The target was bacterial isopentenyl-diphosphate Delta-isomerase.

Target sequence: MEHVVLVDQHNAVLGTLPKSQVHTLETPLHRGFSVFIFNQAGELLLQQRSFNKLTWPGFWSNSCCGHPALGESVAEAIQRRVALELGMQVHDLQEALPDFQYRCEYGGVVENEICPVWLACTHDEPIPNPLEVAATRWIAWEDFKQVLAADVAGHYSPWCKLETALLDKSWSNSANRSGVPMSCQSPAKYSPLT

Starting minibinder sequence: MSLRARVRLIMSDPSGTLAINFEIYDEETDELLAVEVVLARRVGDRFRPTIVALHEADGDEYLLPPDPLFGSVDEIAEHYGAEGVAFAEARRR

The two are predicted to dock like this:
């Protein structure tokens, strides 16, 4: 059984719970992650959550989320979940919003996470796991922002709306105002790997 | 009931990371019962599994302990295909 790591407000470990027991009306604070995966064209991967999921079934969201195990780094958890859900590997992982936290509710079930937001690059096309993912889509970052702004019906997860706004603000404050990290584009911008 | 594993995907990159995805299915009905993933790191000309995860169709998820040593991609696939089937069979009893 997969476990989640319970933490205090300072991310200090308090214990673990089986994942099947954590999401209630009074979900304890626990560790999560979000990752935004970009291809070499600079497009973001979106996933539609399976309609069979307990939480936010059928919602569109960022590329992948998950729960690190005790003793598992966030980078390891990202690789595990991206492989499991999307049939992909990622590279050039970077932590973009290390202090992001959120709490939200759907259908009487609460999420309550310290949830660092990471960026990643890929050369792969998704092969979605139908147990987790109903559909996928590549989208330009600027088009995604427009889609979220127009989402009055609530088709997108609340965390990806918050995360996208914070990422965009962070990039607008940097010397690079493109809104997409340059490290995920053209190999000419990286040191060669062998 | 006769459960089988099939390799859904093998990915390897020049940095030495390997991922193998398995589908565990009922051979008679072709019903997908679980997905399993093995992540491994290249160590010389061999691979060391680092993460083994299995997700059942009814929503339960498991981290399985990896073996510390192995030889080839084919050996990993054979071993963890059989382990995934055995785990899924035990869960269905």
């Amino acid at each position: 059984m997969e476990h989640v790591v319970l933490v205090d407000q300072h991310n200090a470990v308090l214990g673990t719970l089986p994942k099947s027991q954590v999401h209630t009306l009074e979900t304890p604070l626990h560790r999560g992650f979000s990752v935004f995966i970009f291809n070499q064209a600079g497009e973001l991967l979106l996933q539609q959550r399976s309609f069979n999921k307990l939480t936010w079934p059928g919602f569109w969201s960022n590329s992948c989320c998950g729960h690190p195990a005790l003793g598992e780094s966030v980078a390891e958890a990202i690789q595990r979940r991206v492989a499991l859900e999307l049939g992909m590997q990622v590279h050039d992982l970077q932590e973009a919003l290390p202090d992001f936290q959120y709490r939200c509710e759907y259908g009487g079930v609460v999420e309550n996470e310290i949830c660092p937001v990471w960026l990643a690059c890929t050369h792969d096309e998704p092969i979605p796991n139908p147990l987790e993912v109903a559909a996928t889509r590549w989208i330009a970052w600027e088009d995604f922002k427009q889609v979220l702004a127009a989402d009055v019906a609530g088709h997108y997860s609340p965390w990806c709306k918050l995360e996208t706004a914070l990422l965009d603000k962070s990039w607008s404050n940097s010397a690079n105002r493109s809104g997409v990290p340059m490290s995920c584009q053209s190999p000419a911008k990286y040191s060669p790997l062998t | 009931m006769s459960l089988r594993a099939r390799v859904r995907l093998i990915m390897s990159d020049p940095s030495g990371t390997l991922a193998i995805n398995f589908e565990i299915y009922d051979e008679e009905t072709d019903e997908l019962l679980a997905v399993e993933v093995v992540l491994a790191r290249r160590v010389g000309d061999r691979f060391r599994p680092t993460i083994v995860a299995l997700h059942e169709a009814d929503g339960d998820e498991y981290l399985l302990p990896p073996d510390p040593l192995f030889g080839s991609v084919d050996e990993i696939a054979e071993h963890y295909g059989a382990e995934g089937v055995a785990f899924a069979e035990a869960r269905r009893r």

All structures and binding outcomes described here are computed predictions, with no experimental measurements behind them.

## Step 1: Arg8 to Val

The Arg8 to Val mutant showed diminished predicted binding relative to the starting design, which remained the baseline. The change put a small hydrophobic side chain in place of a long, charged one on the binder's first strand. Neither design could be placed reliably on the target, so no contact explained the decline.

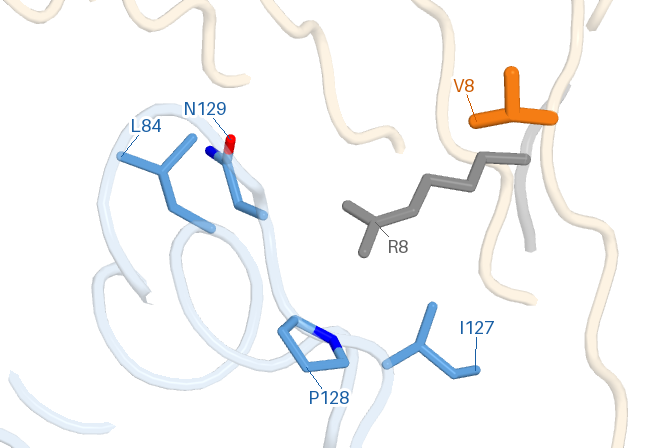
Arg8 to Val, with the old side chain in gray, the new one in orange, and target residues Leu84, Ile127, Pro128 and Asn129 in blue. These views use one predicted model apiece and draw its polar contacts as dashes; only those that persist from model to model count as bonds in the text.

## Step 2: Met11 to His and Ala34 to Tyr

Checked in silico, Met11 to His with Ala34 to Tyr looked like a downgrade. Aromatic rings on the first and third strands still left the binder without a dependable docking position. The effects of the two changes could not be separated, and neither was kept.

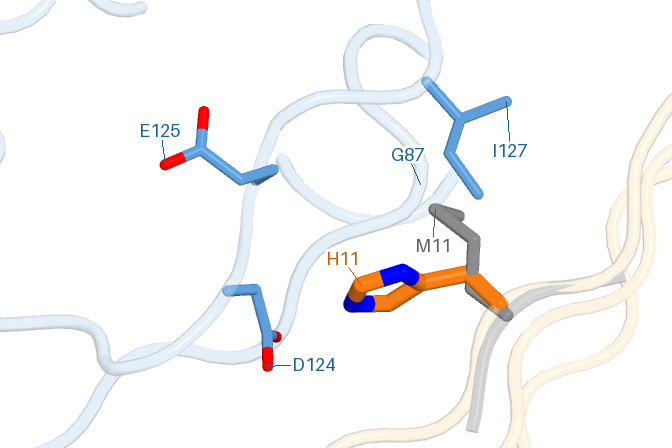
Met11 to His near target Gly87, Asp124, Glu125 and Ile127, with the old binder laid onto the new pose.

## Step 3: Met11 to Arg

Introducing Met11 to Arg raised predicted binding greatly, and this design became the baseline. The binder now adopted a well-defined position. From the first strand, Arg11 formed a salt bridge with target Asp124, hydrogen-bonded to the backbone of target Gly87 and Glu125, and lay against target Asp124, Glu125 and Ile127. Arginine combines a positive charge with a broad array of hydrogen-bond donors, which probably provided an anchor that methionine could not.

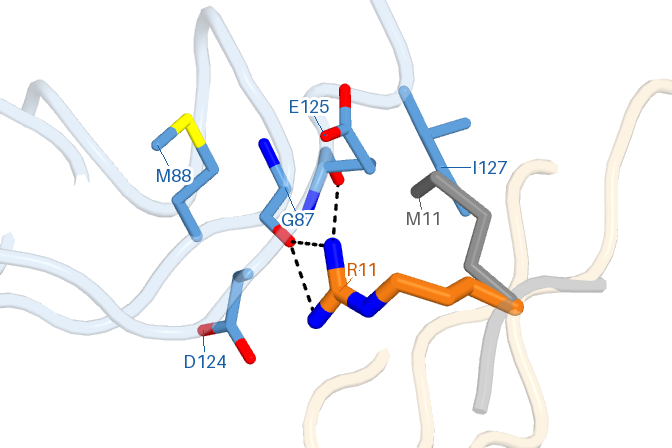
Met11 to Arg near target Gly87, Asp124, Glu125 and Ile127, with the old binder laid onto the new pose.

## Step 4: Thr17 to Ile and Glu56 to Leu

For Thr17 to Ile with Glu56 to Leu, the prediction was much weaker binding than the baseline. Thr17, on the second strand, had only grazed target Gln89 and Asp124, as Glu56, on the fourth, had grazed target Leu131. With both made hydrophobic, the binder lost its defined placement. Such light contacts did not explain so large an effect, and the pair was discarded.

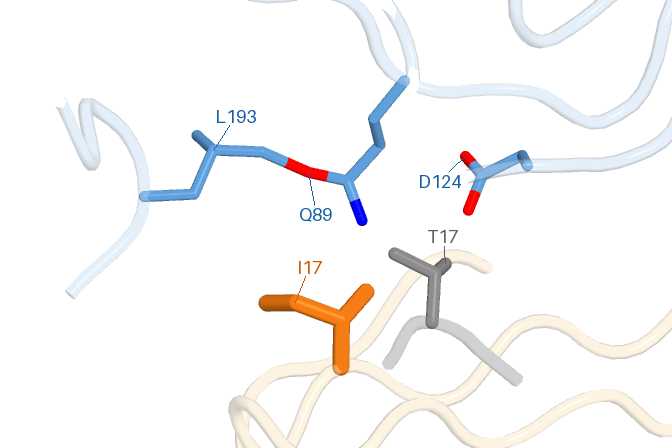
Thr17 to Ile, shown with target Gln89, Asp124 and Leu193.

## Step 5: Val37 to Met

The Val37 to Met mutant had sharply diminished predicted binding and was set aside. Val37, on the third strand, had rested against target Leu84, whereas the variant had no reliable bound arrangement. Valine is compact and favors strands, and the longer, more flexible methionine may have fitted poorly against this target helix.

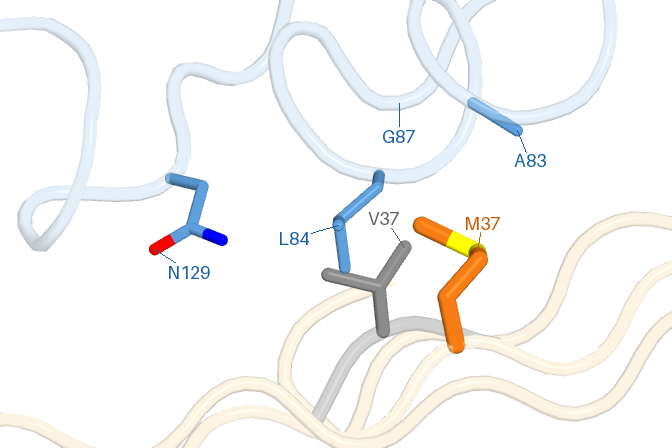
Val37 to Met, shown with target Ala83, Leu84, Gly87 and Asn129.

## Step 6: Leu39 to Gln

When modelled, Leu39 to Gln appeared to be a setback, so leucine stayed. On the third strand, Leu39 had packed against target Ala83, Gly87 and Met88. Glutamine retained the packing with Ala83 and hydrogen-bonded to the Met88 backbone, while binder Leu32 replaced Arg8 against target Pro130. The new bond apparently did not repay the lost nonpolar contact.

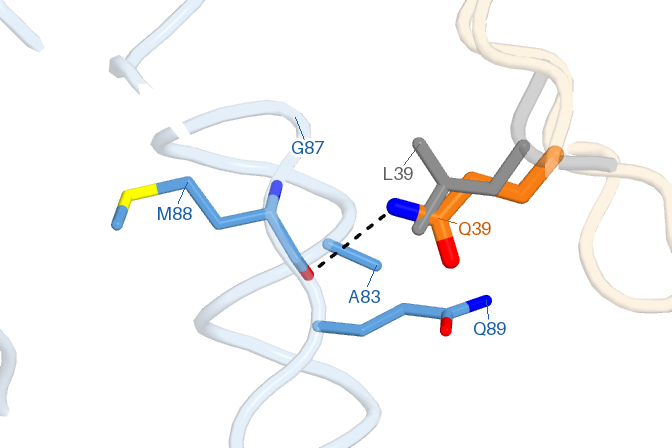
Leu39 to Gln, shown with target Ala83, Gly87, Met88 and Gln89.

## Step 7: Arg11 to Pro and Leu39 to Asn

Introducing Arg11 to Pro and Leu39 to Asn lowered predicted binding severely, and the baseline stood. The variant lacked both the arginine that paired with target Asp124 and the leucine beside target Ala83, and no longer docked convincingly. Proline also tends to disrupt strands, although neither change could be blamed alone.

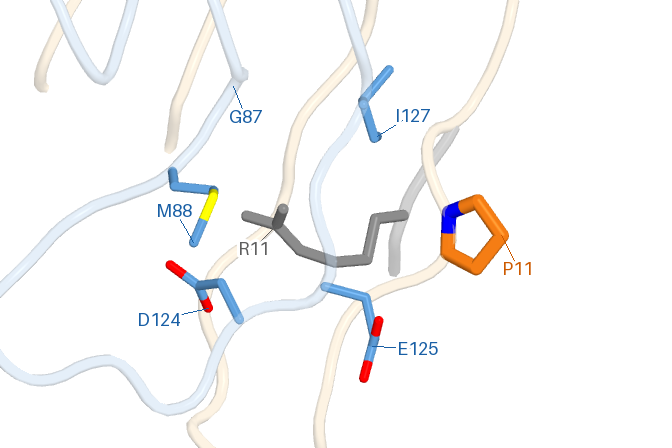
Arg11 to Pro near target Gly87, Asp124 and Glu125, with the variant laid onto the earlier pose.

## Step 8: Arg11 to Lys

For Arg11 to Lys, computed binding was far weaker than the baseline, and arginine was retained. Lysine preserved the positive charge, yet the binder's placement became uncertain. Charge alone therefore seemed insufficient: a terminal amine probably could not reach target Asp124 and the backbone of target Gly87 and Glu125 at once, as arginine's flat guanidinium group had.

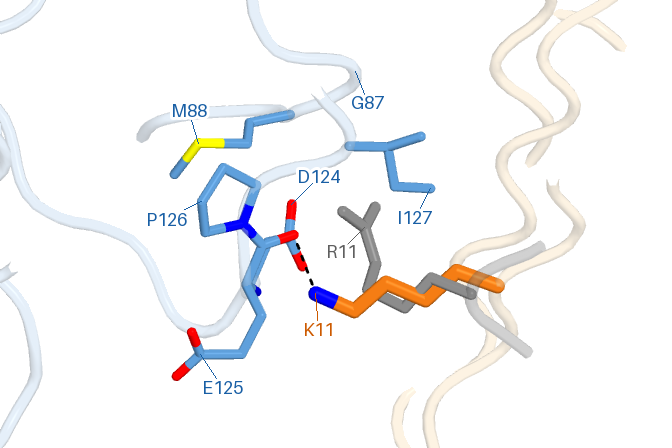
Arg11 to Lys, shown with target Gly87, Asp124, Glu125 and Ile127.

## Step 9: Arg11 to Met and Asp67 to Glu

The mutant combining Arg11 to Met and Asp67 to Glu showed greatly diminished predicted binding and was dropped. No trustworthy complex emerged. Binder Asp67 lay in a loop without persistent target contact, so the loss of arginine was the likelier cause, in agreement with the single change in step 3.

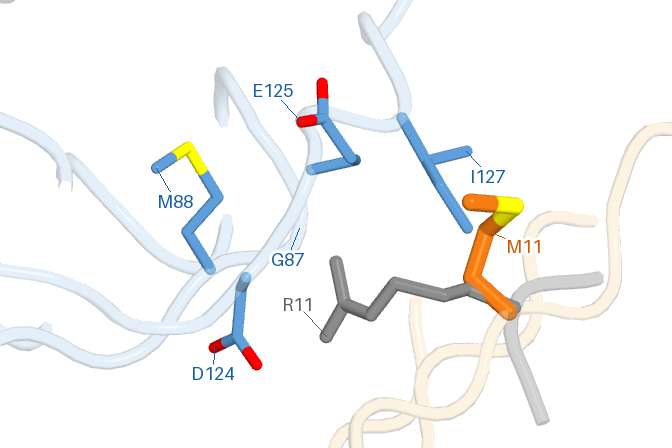
Arg11 to Met near target Gly87, Asp124 and Glu125, with the variant laid onto the earlier pose.

## Step 10: Arg8 to Glu

Tested computationally, Arg8 to Glu looked like a downgrade and was not adopted. Arg8 had hydrogen-bonded to the backbone of target Pro128 and leaned on target Pro130. Glutamate, which cannot donate to a backbone carbonyl, made no lasting contact. Binder Leu32 gained packing with target Leu131, but binder Asp13 approached target Asp124, possibly adding repulsion.

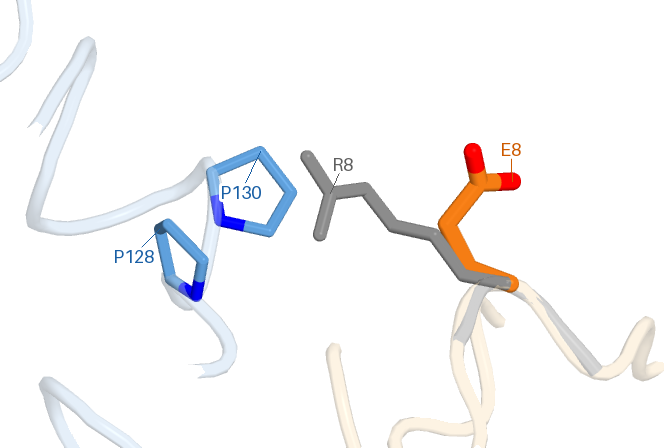
Arg8 to Glu, shown with target Pro128 and Pro130.

## Step 11: Ile10 to Val and His55 to Asp

Introducing Ile10 to Val and His55 to Asp raised predicted binding, and both entered the baseline. Binder position 10 only brushed target Ile127 before and after. On the fourth strand, Asp55 kept histidine's packing with target Leu84, Leu131 and Glu132, but hydrogen-bonded to Asn129 instead of Glu132, whose like charge stayed close.

Elsewhere, binder Leu32 met target Leu131, and binder Glu61 settled against target Arg81 and away from Glu132. These adjustments may have outweighed the new repulsion, though neither change was tested alone.

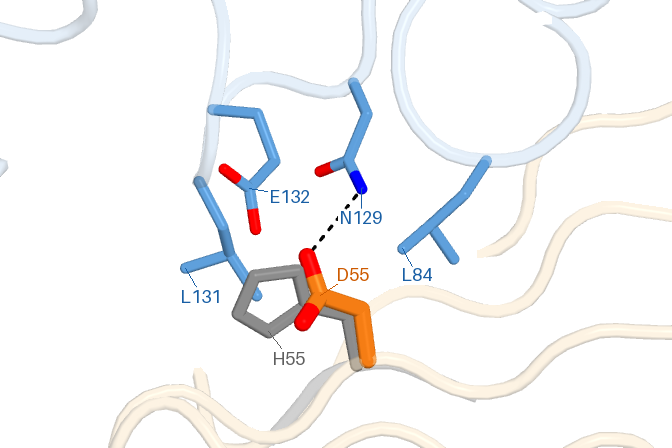
His55 to Asp, shown with target Leu84, Asn129, Leu131 and Glu132.

## Step 12: Ile51 to Ser

For Ile51 to Ser, predicted binding improved on the baseline, and the change was carried forward. Ile51, on the fourth strand, had packed against target Ala83, whereas serine only skimmed target Arg80, and the binder shifted. Its Thr17 moved a backbone hydrogen bond from target Asp124 to Gln89, its Ala19 came against Gln89, and its Asn21 bonded to the Ala83 backbone.

Binder Arg8 and Arg11 lost packing with target Pro130 and Ile127, respectively. The smaller side chain probably helped by allowing a better overall seating.

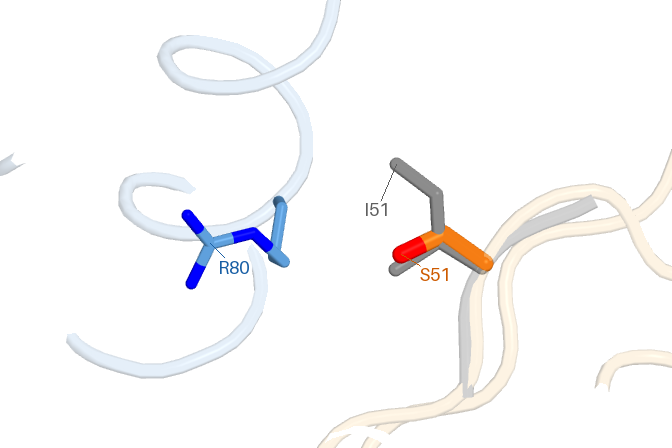
Ile51 to Ser near target Arg80, with the old binder laid onto the new pose.

## Step 13: Arg11 to Ala and Asp55 to Leu

In the mutant carrying Arg11 to Ala and Asp55 to Leu, predicted binding fell steeply, and neither change was kept. Alanine could not reproduce arginine's polar network, nor leucine the hydrogen bond to target Asn129, and the binder had no settled position. Earlier results suggested that losing Arg11 could suffice, leaving leucine's effect unknown.

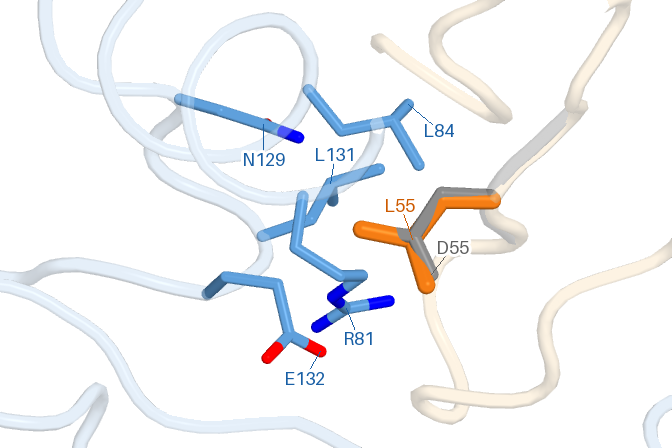
Asp55 to Leu, shown with target Arg81, Leu84, Asn129 and Glu132.

## Step 14: Ser12 to Glu

Checked in silico, Ser12 to Glu made little difference, and the baseline kept serine. Both residues made only glancing contact with target Gln89. Neighboring side chains in a strand point opposite ways, which may explain why this position tolerated a new charge directly beside binder Arg11.

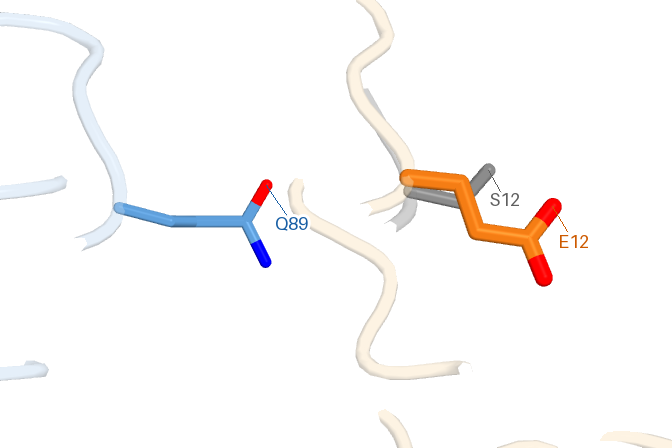
Ser12 to Glu, shown with target Gln89.

## Step 15: Asp55 to Phe and Glu61 to Ser

Introducing Asp55 to Phe and Glu61 to Ser lowered predicted binding greatly, and both were rejected. Phe55 packed against target Leu84, Leu131 and Glu132 but lacked aspartate's hydrogen bond to Asn129. On the fifth strand, Glu61 had formed salt bridges with target Arg80 and Arg81 and lain against Glu2, Arg81 and Leu84.

Serine kept the backbone pairing with target Glu2 and added a hydrogen bond to it, but lost the bridges and packing. Removing both acids near a basic helix was plausibly costly, although their shares were unresolved.

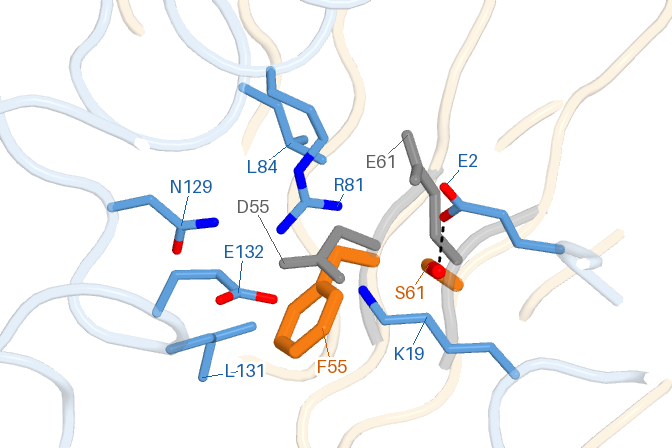
Glu61 to Ser and Asp55 to Phe, shown with target Glu2, Lys19, Arg81, Leu84, Asn129 and Glu132.

## Step 16: Leu39 to Phe

For Leu39 to Phe, modelled binding was weaker than the baseline, so leucine again stayed. In the shifted arrangement, Leu39 rested on target Gln79. Phenylalanine also reached target Arg80 and Ala83, and binder Asp55 gained a salt bridge with target Arg81. These added contacts did not explain the decline, though the rigid ring may have fitted less comfortably.

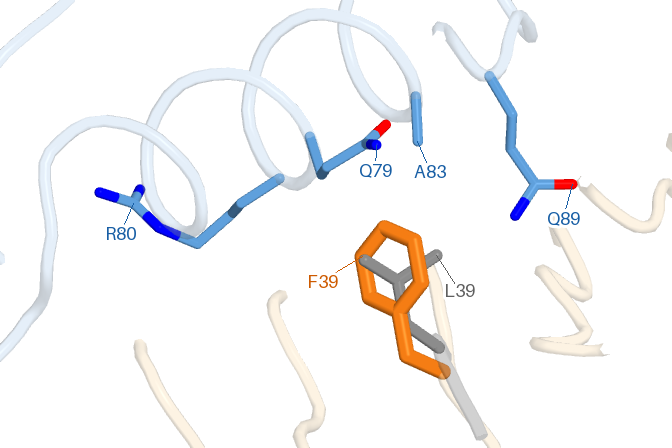
Leu39 to Phe, shown with target Gln79, Arg80, Ala83 and Gln89.

## Step 17: Glu56 to Asp and Phe70 to Glu

When modelled, Glu56 to Asp with Phe70 to Glu looked like an upgrade, and both joined the baseline. Binder position 56 still only grazed target Leu131, and loop position 70 had no sustained target contact in either form.

Elsewhere, binder Val35 met target Leu84, and binder Asp55 exchanged its hydrogen bond to target Asn129 for a salt bridge with Arg81. Binder Glu61 gained packing with target Lys19 but lost its Arg80 bridge and Arg81 packing. The benefit thus seemed indirect and could not be assigned to either change.

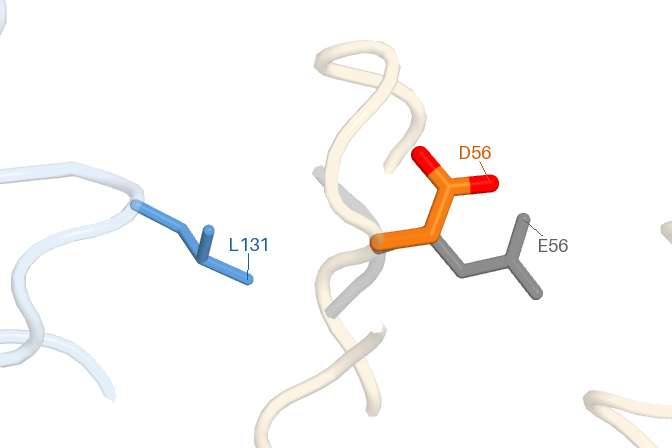
Glu56 to Asp, shown with target Leu131.

## Step 18: Thr17 to His

The Thr17 to His mutant roughly preserved predicted binding and was not adopted. The backbone hydrogen bond to target Gln89 persisted, as might be expected of a main-chain interaction. Binder Arg11 replaced Asp13 and Ala19 in packing against Gln89, with no evident net benefit.

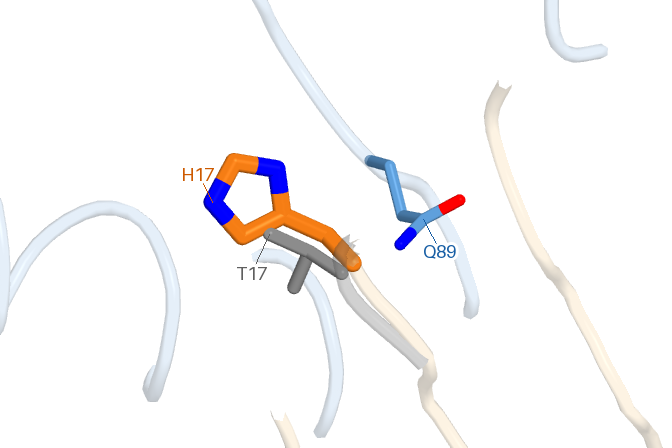
Thr17 to His, shown with target Gln89.

## The resulting design and the target's preferences

The best design emerged from step 17 and was predicted to bind far better than the start, with a confidently modelled interface. It carried Ile10 to Val, Met11 to Arg, Ile51 to Ser, His55 to Asp, Glu56 to Asp and Phe70 to Glu.

Final sequence: MSLRARVRLVRSDPSGTLAINFEIYDEETDELLAVEVVLARRVGDRFRPTSVALDDADGDEYLLPPDPLEGSVDEIAEHYGAEGVAFAEARRR

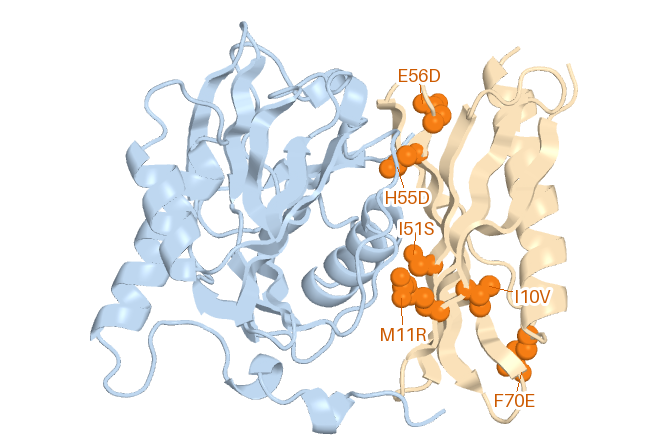
The final complex, with the target in pale blue, the binder in pale orange and side chains that differ from the start as orange spheres.

Above all, the predictions favored arginine at binder position 11, engaging target Asp124 and the backbone of Gly87 and Glu125. They also favored arginine at position 8, bonded to the backbone of target Pro128. Acids were preferred at binder positions 55 and 61, where both ultimately bridged to target Arg81 and Glu61 also to target Lys19, although this evidence came from paired changes.

Against the target helix spanning Gln79 to Leu84, the predictions favored modest aliphatic side chains, namely binder Val37 and Leu39, together with a small serine at position 51. Positions 12 and 17 tolerated the single changes tried. The choices to avoid were replacing Arg11, even with lysine, reversing the charge at position 8, removing the acids at 55 and 61 together, making 17 and 56 hydrophobic together, and placing methionine at 37 or a polar or aromatic side chain at 39.